# Mutating a nanobody against a TonB C-terminal domain-containing protein

An arginine on a loop of the target, hydrogen-bonded to two backbone positions of the binder, was the most distinctive residue of the starting site. The target was a TonB C-terminal domain-containing protein from Marinobacter similis, and the binder was a 124-residue nanobody. All structures and effects on binding described here were computed by a prediction model, and none was measured in a laboratory.

Target sequence: MASKAQQQSTGRASQERAGGTRGDAKSYFAKLMAWLHQHKDYPPELKKEKVQGVVVIKFSINQRGEVISASIKTGSGHASLDQAALDMLERANPVPPIPEAMARERLTLAIPVEYSLITR

Starting nanobody: DVQLVESGGGLVHPGGSLRLSCAASGRTSDILTMGWFRQAPGKDREFVAAIIWFDDSTYYADSVQGRFTISRDNDKNSVYLQMNSLKPEDTAVYYCAATGEFNLNPEEEDFDYWGRGTQVTVSS

Co-folded model of the target and the binder:
Amino acid sequence: MASKAQQQSTGRASQERAGGTRGDAKSYFAKLMAWLHQHKDYPPELKKEKVQGVVVIKFSINQRGEVISASIKTGSGHASLDQAALDMLERANPVPPIPEAMARERLTLAIPVEYSLITR
Amino acid sequence: DVQLVESGGGLVHPGGSLRLSCAASGRTSDILTMGWFRQAPGKDREFVAAIIWFDDSTYYADSVQGRFTISRDNDKNSVYLQMNSLKPEDTAVYYCAATGEFNLNPEEEDFDYWGRGTQVTVSS
Repeated sequence: MASKAQQQSTGRASQERAGGTRGDAKSYFAKLMAWLHQHKDYPPELKKEKVQGVVVIKFSINQRGEVISASIKTGSGHASLDQAALDMLERANPVPPIPEAMARERLTLAIPVEYSLITR
Repeated sequence: DVQLVESGGGLVHPGGSLRLSCAASGRTSDILTMGWFRQAPGKDREFVAAIIWFDDSTYYADSVQGRFTISRDNDKNSVYLQMNSLKPEDTAVYYCAATGEFNLNPEEEDFDYWGRGTQVTVSS
């Protein structure tokens, strides 16, 4: 799967159509994605072996942003990367709290986590 | 339970436009993501577009990006799909779908509630 190309197309299309309606720094999921990114570490042993991929994690949080359950929705093809994504979530716990305006005690989220050795 | 009813399908010439509507009823407070899927004859059902109910964040399949726009009505539990610059390959049954998940990677199995579908035919 050419995940980088798909993400670029999705991002380009979202930017073109969103026109500032989503993807703004103010949105809850933009905050969430930035928070998870801050806690993403590429395990050294996986880096040495050049293991790359995208892991989709599915997790639930309470109102305070505490992770109450987590699993792999779509694996990367490498169990070690899948575990690295779950470890990232554990380090990031708690995540930003559910906005009061959502009026929800819980949220379930499905989030892609990319591990790539090509930086720009 | 949540019930979804689509409307607005029909026949249109290439380059034309259609606007699909989907009305949600029942336990609509459980909905967090709504979207559209489509199924052409002999093909698997595929993702078209989704909108996050809370903050109106939107996602589109590459094949419809720039031509289709998903939106919702704040006062009604309704979602719309504005389809512009229609092509024969857009011909399909379009299904409205909903889930209680905040989902940045929407796939068919992620949605719990489905409408019956509405036919869109783009033909010379």

Numbering runs sequentially along each chain and follows no antibody scheme. Initially, S29 and I31 of the binder's CDR1 loop bonded to that arginine, target R104, and F54 of CDR2 rested on target M102. In CDR3, F102 and L104 paired their backbones with the target strand at T108 and A110, while E101 and D110 formed salt bridges with target K58 and K73. Each trial mutated the best design so far, the incumbent, and was compared with it.

## Trial 1: N103M

N103 of CDR3 only grazed target K73 and A110. Predicted binding of the N103M variant was weaker than the incumbent's. No reliable pose emerged, so the cause was uncertain, but a longer, nonpolar side chain may have fitted poorly between the two strand-pairing residues.

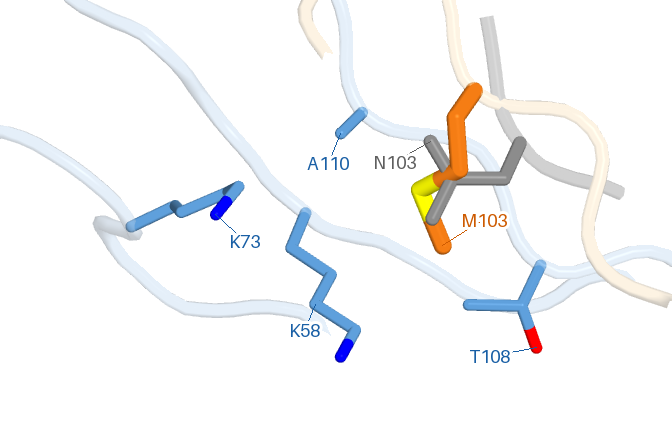
N103M is shown near target K58, K73, T108 and A110, with the old side chain gray, the new one orange and target residues blue. Here and below, any dashes link polar atoms that lie close in one sampled model; the text follows the consensus of the predictions, so the two can differ.

## Trial 2: I31V/Y59H

I31 of CDR1 made a backbone hydrogen bond to target R104, whereas Y59 of CDR2 had no consistent contact. The pair was judged roughly neutral for predicted binding and was not kept. The pose shifted, V31 merely brushed R104, and H59 made no steady contact either. The lost bond was apparently dispensable or offset by the shift.

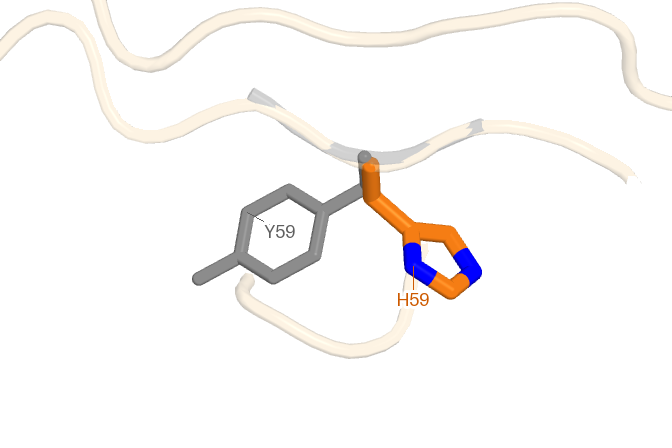
Y59H is shown with the old binder overlaid on the new pose and no target residue close enough to draw.

## Trial 3: E101K/N105Y

In CDR3, E101 formed a salt bridge with target K58 and lay against T108, while N105 rested on target V56 and made a backbone hydrogen bond to K73. The variant's computed affinity sank far below the incumbent's. The model could not place it confidently. Lysine would face a like charge at target K58, and tyrosine might crowd target V56, but neither mutation was tested alone.

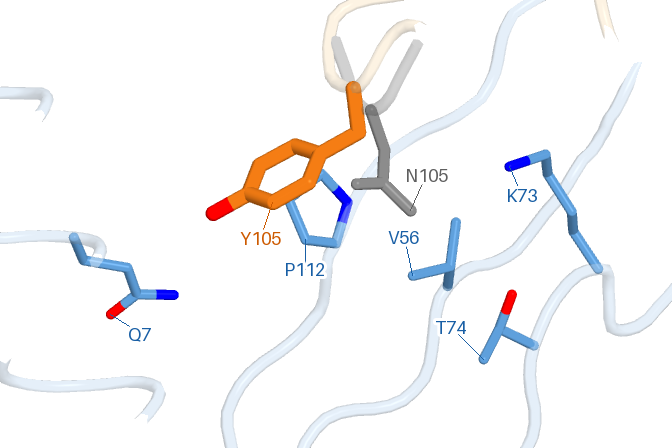
N105Y is shown near target Q7, V56, K73, T74 and P112, with the variant overlaid on the earlier pose.

## Trial 4: L32N/T58W

L32 of CDR1 lightly touched target M102, R104 and L107, and T58 of CDR2 had no stable contact. In silico, L32N/T58W lowered affinity, and it was discarded. No dependable pose was obtained. Losing a nonpolar side chain beside a partly hydrophobic patch may have hurt, although the bulky tryptophan could also have been responsible.

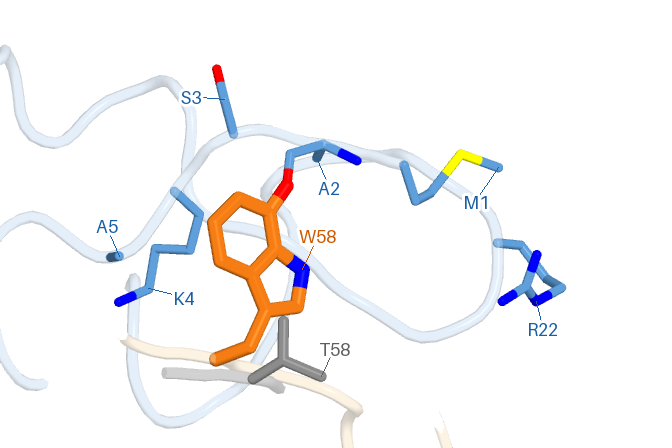
T58W is shown with target M1, A2, S3, K4, A5 and R22.

## Trial 5: S29E

S29 of CDR1 was hydrogen-bonded through its backbone to target R104. Per the model, S29E probably left affinity about unchanged, and the incumbent stayed. E29 kept the bond in a shifted pose, and binder N103 settled onto target A110. The glutamate formed no salt bridge, which may explain why its charge added nothing.

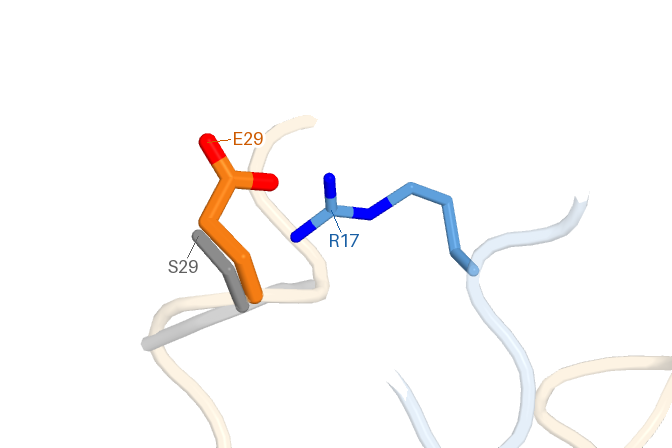
S29E is shown near target R17, with the old binder overlaid on the new pose.

## Trial 6: L32R

This mutation replaced only L32, the CDR1 residue at the margin of target M102, R104 and L107. With L32R, the complex was expected to form less readily, so the leucine stayed. The variant had no trustworthy pose. Leucine's moderate size and nonpolar character probably suited this spot better than a long, charged side chain did.

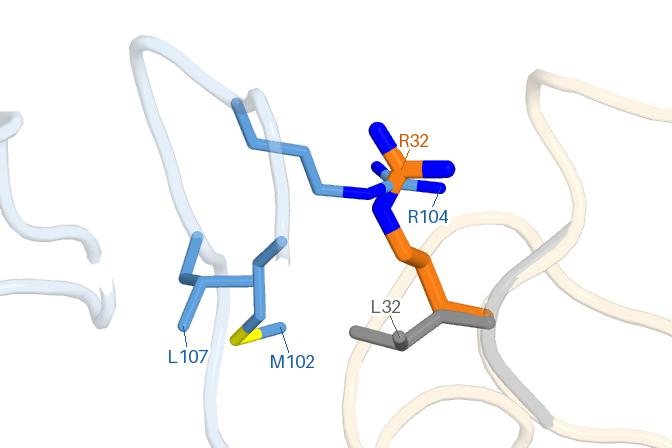
L32R is shown near target M102, R104 and L107, with the variant overlaid on the earlier pose.

## Trial 7: F54Y/G100E

F54 of CDR2 lay against target M102, and G100 of CDR3 made only slight contact with target R104. The double mutant was predicted to bind more strongly and became the incumbent. In its altered pose, Y54 packed against F29 on a target helix, while E100 still only skimmed R104. Binder D30 took over from S29 in bonding to R104, and binder N103 packed against target A110. The new aromatic contact may have helped, but the two mutations could not be credited separately.

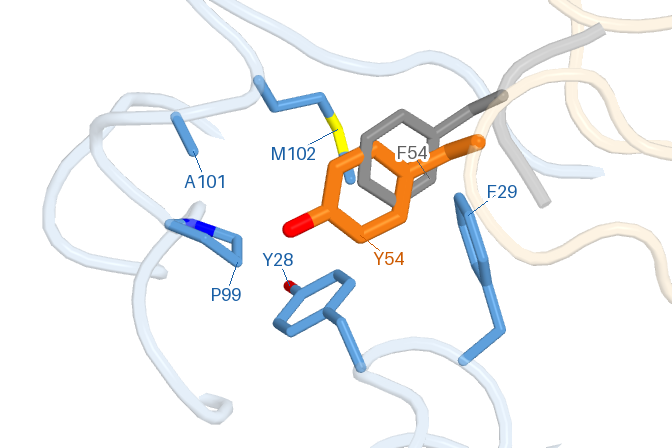
F54Y is shown with target Y28, F29, P99, A101 and M102.

## Trial 8: S29R

By now, S29 of CDR1 had no lasting contact with the target. S29R came out ahead in predicted binding and was carried forward. The pose moved again, yet R29 made no steady contact either, so the contacts did not explain the gain.

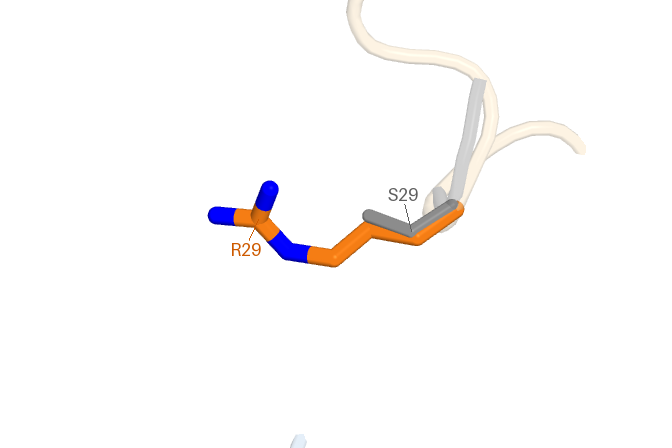
S29R is shown with the old binder overlaid on the new pose and no target residue within drawing range.

## Trial 9: L32F

L32 of CDR1 now lay loosely beside target F29, R104 and L107. The L32F variant's modelled affinity fell far below the incumbent's. F32 packed against all three residues and target M102, and the pose shifted. The larger ring may have won these contacts by displacing the binder from a better fit. Together with the earlier substitutions, this suggested that both size and nonpolar character mattered here.

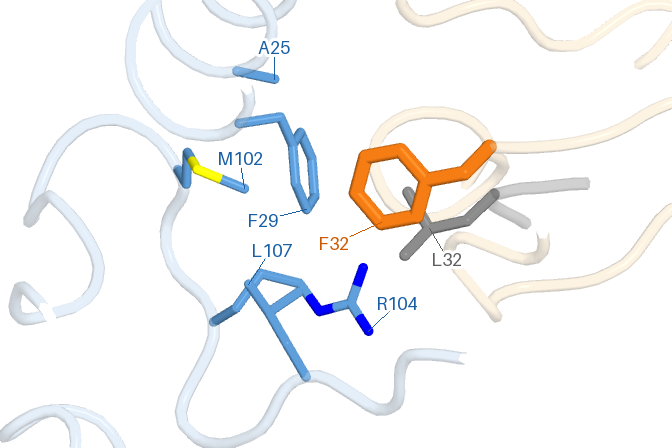
L32F is shown with target A25, F29, M102, R104 and L107.

## Trial 10: N103M

This mutation was repeated on the current incumbent, in which N103 of CDR3 packed against target A110. In silico, it lowered affinity sharply and was rejected. Again, no pose could be assigned with confidence. The result in both backgrounds suggested that the compact asparagine fitted along the target strand better than methionine.

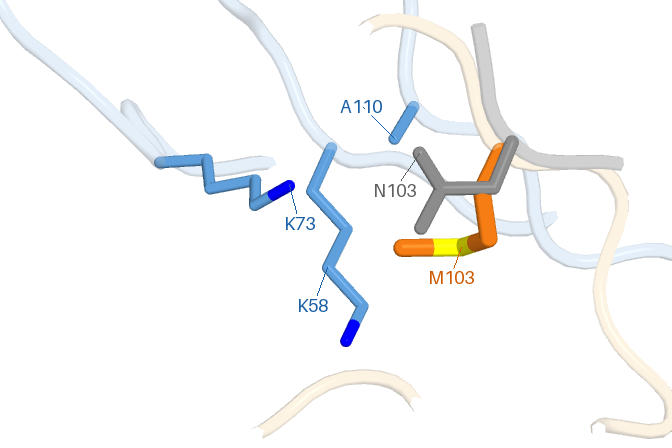
N103M is shown near target K58, K73 and A110, with the variant overlaid on the earlier pose.

## Trial 11: D55M

D55 of CDR2 made glancing contact with target K26 and F29. Per the model, D55M probably boosted affinity, and it joined the incumbent. The pose shifted, M55 only grazed F29, and binder D56 lost a salt bridge it had formed with target R22. An uncharged side chain may have been a better neighbor for the aromatic ring, though the contacts offered little explanation.

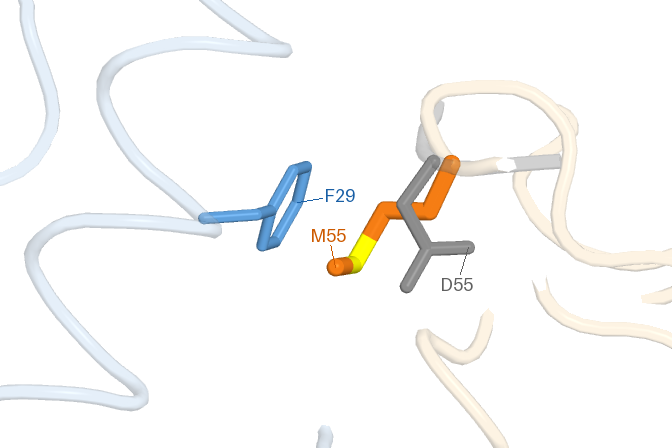
D55M is shown beside target F29, with the old binder overlaid on the new pose.

## Trial 12: D30A

D30 of CDR1 made a backbone hydrogen bond to target R104. With D30A, the complex was expected to form about as readily, and the aspartate was retained. A30 made the same bond, which suggested that the main chain mattered here and the carboxylate contributed little.

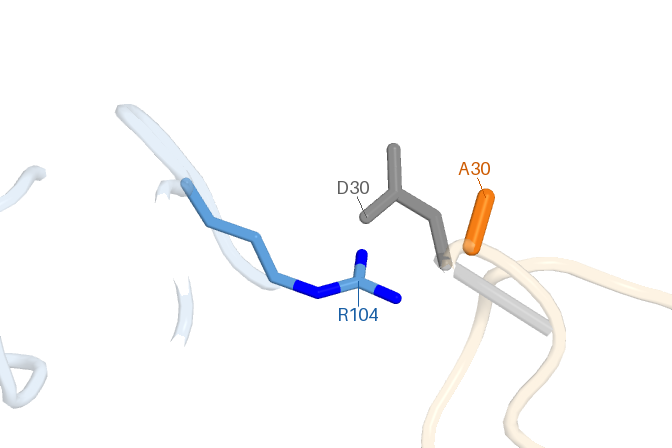
D30A is shown beside target R104, with the old binder overlaid on the new pose.

## Trial 13: E100F

E100 of CDR3 had by this stage acquired a backbone hydrogen bond to target R104. Predicted binding of E100F was on par with the incumbent's, and the mutation was not adopted. F100 preserved the bond despite a change in pose. Acidic and aromatic side chains probably served equally because the interaction ran through the backbone.

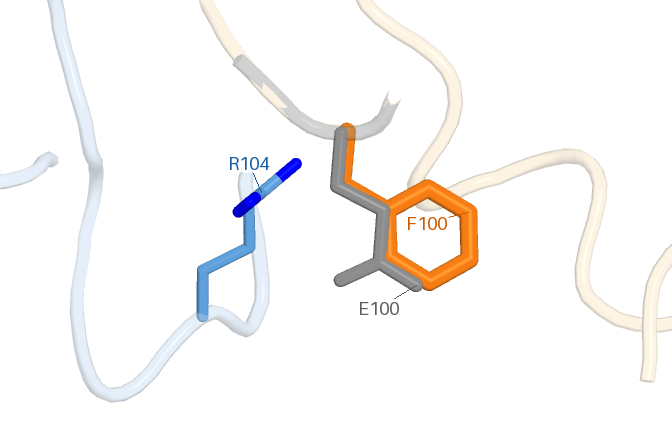
E100F is shown beside target R104, with the old binder overlaid on the new pose.

## Trial 14: Y54P

Y54 of CDR2 now rested on target R22 and A25. Y54P was judged an improvement in predicted binding and became the incumbent. In the new pose, P54 made a backbone hydrogen bond to R22 and packed against target A25, K26 and F29. Binder W53 gained contacts with R22 and A25, and binder D56 recovered its salt bridge to R22. The small, rigid proline probably let CDR2 sit closer to the helix than an aromatic ring allowed.

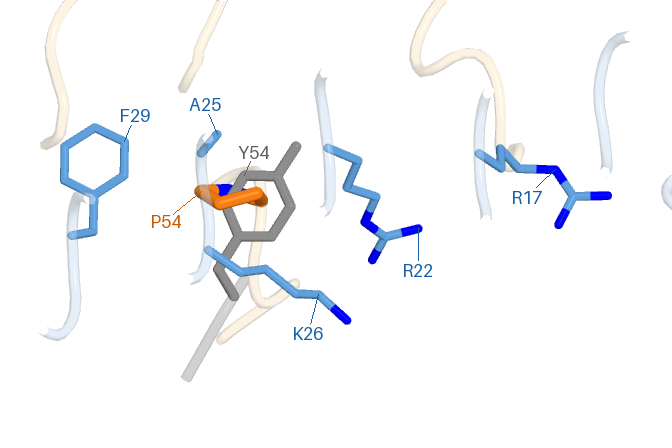
Y54P is shown with target R17, R22, A25, K26 and F29.

## Trial 15: W53D

W53 of CDR2 packed against target R22 and A25. The W53D variant's computed affinity dropped below the incumbent's, so the tryptophan stayed. D53 formed a salt bridge with R22 but lost the packing. An exposed ion pair, competing with water, probably could not replace the broad surface that tryptophan laid on the helix.

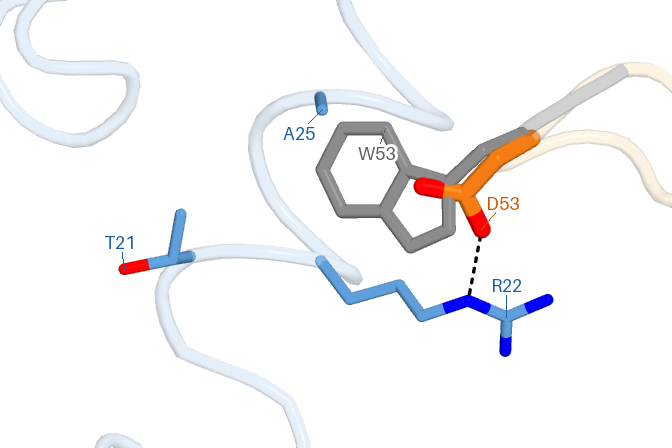
W53D is shown with target T21, R22 and A25.

## The final design

The best design came from trial 14 and differed from the start by S29R/F54P/D55M/G100E. Its predicted binding was far better than the starting nanobody's, and its interface was modelled with confidence.

Final nanobody: DVQLVESGGGLVHPGGSLRLSCAASGRTRDILTMGWFRQAPGKDREFVAAIIWPMDSTYYADSVQGRFTISRDNDKNSVYLQMNSLKPEDTAVYYCAATEEFNLNPEEEDFDYWGRGTQVTVSS

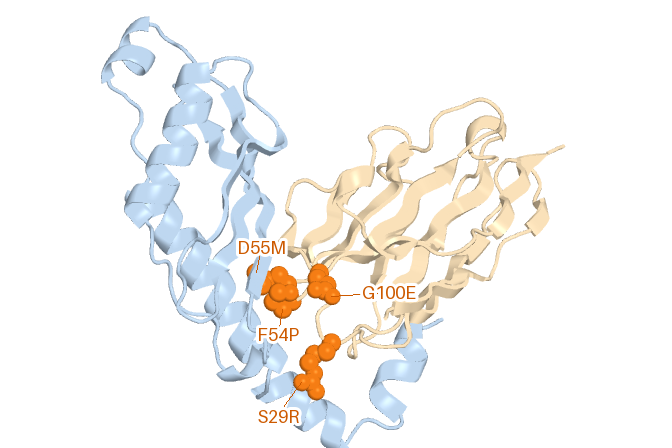
The final complex is shown with the target pale blue, the binder pale orange and side chains differing from the start as orange spheres.

## What the predictions favored

Along the target strand, the predictions favored a CDR3 that paired its backbone with T108 and A110. Hydrophobic binder residues, never varied, covered the adjoining surface: F102 on target F29, L109 and I111, and L104 on target I111 and P112. Compact asparagines sat at binder positions 103 and 105, and acidic E101, E107 and D110 met target K58 and K73.

On the target helix from R22 to F29, they favored a broad aromatic at binder position 53, proline at 54 and methionine at 55, with D56 supplying a salt bridge. Target R104 was held by backbone bonds from binder positions 30 and 100, which tolerated the side-chain changes tried, and by packing that included binder L32.

The predictions argued against a bulkier or charged replacement for binder L32, methionine at 103, trading W53 for an acid, and the combinations L32N/T58W and E101K/N105Y. Neither extra contacts nor a new salt bridge guaranteed better predicted binding.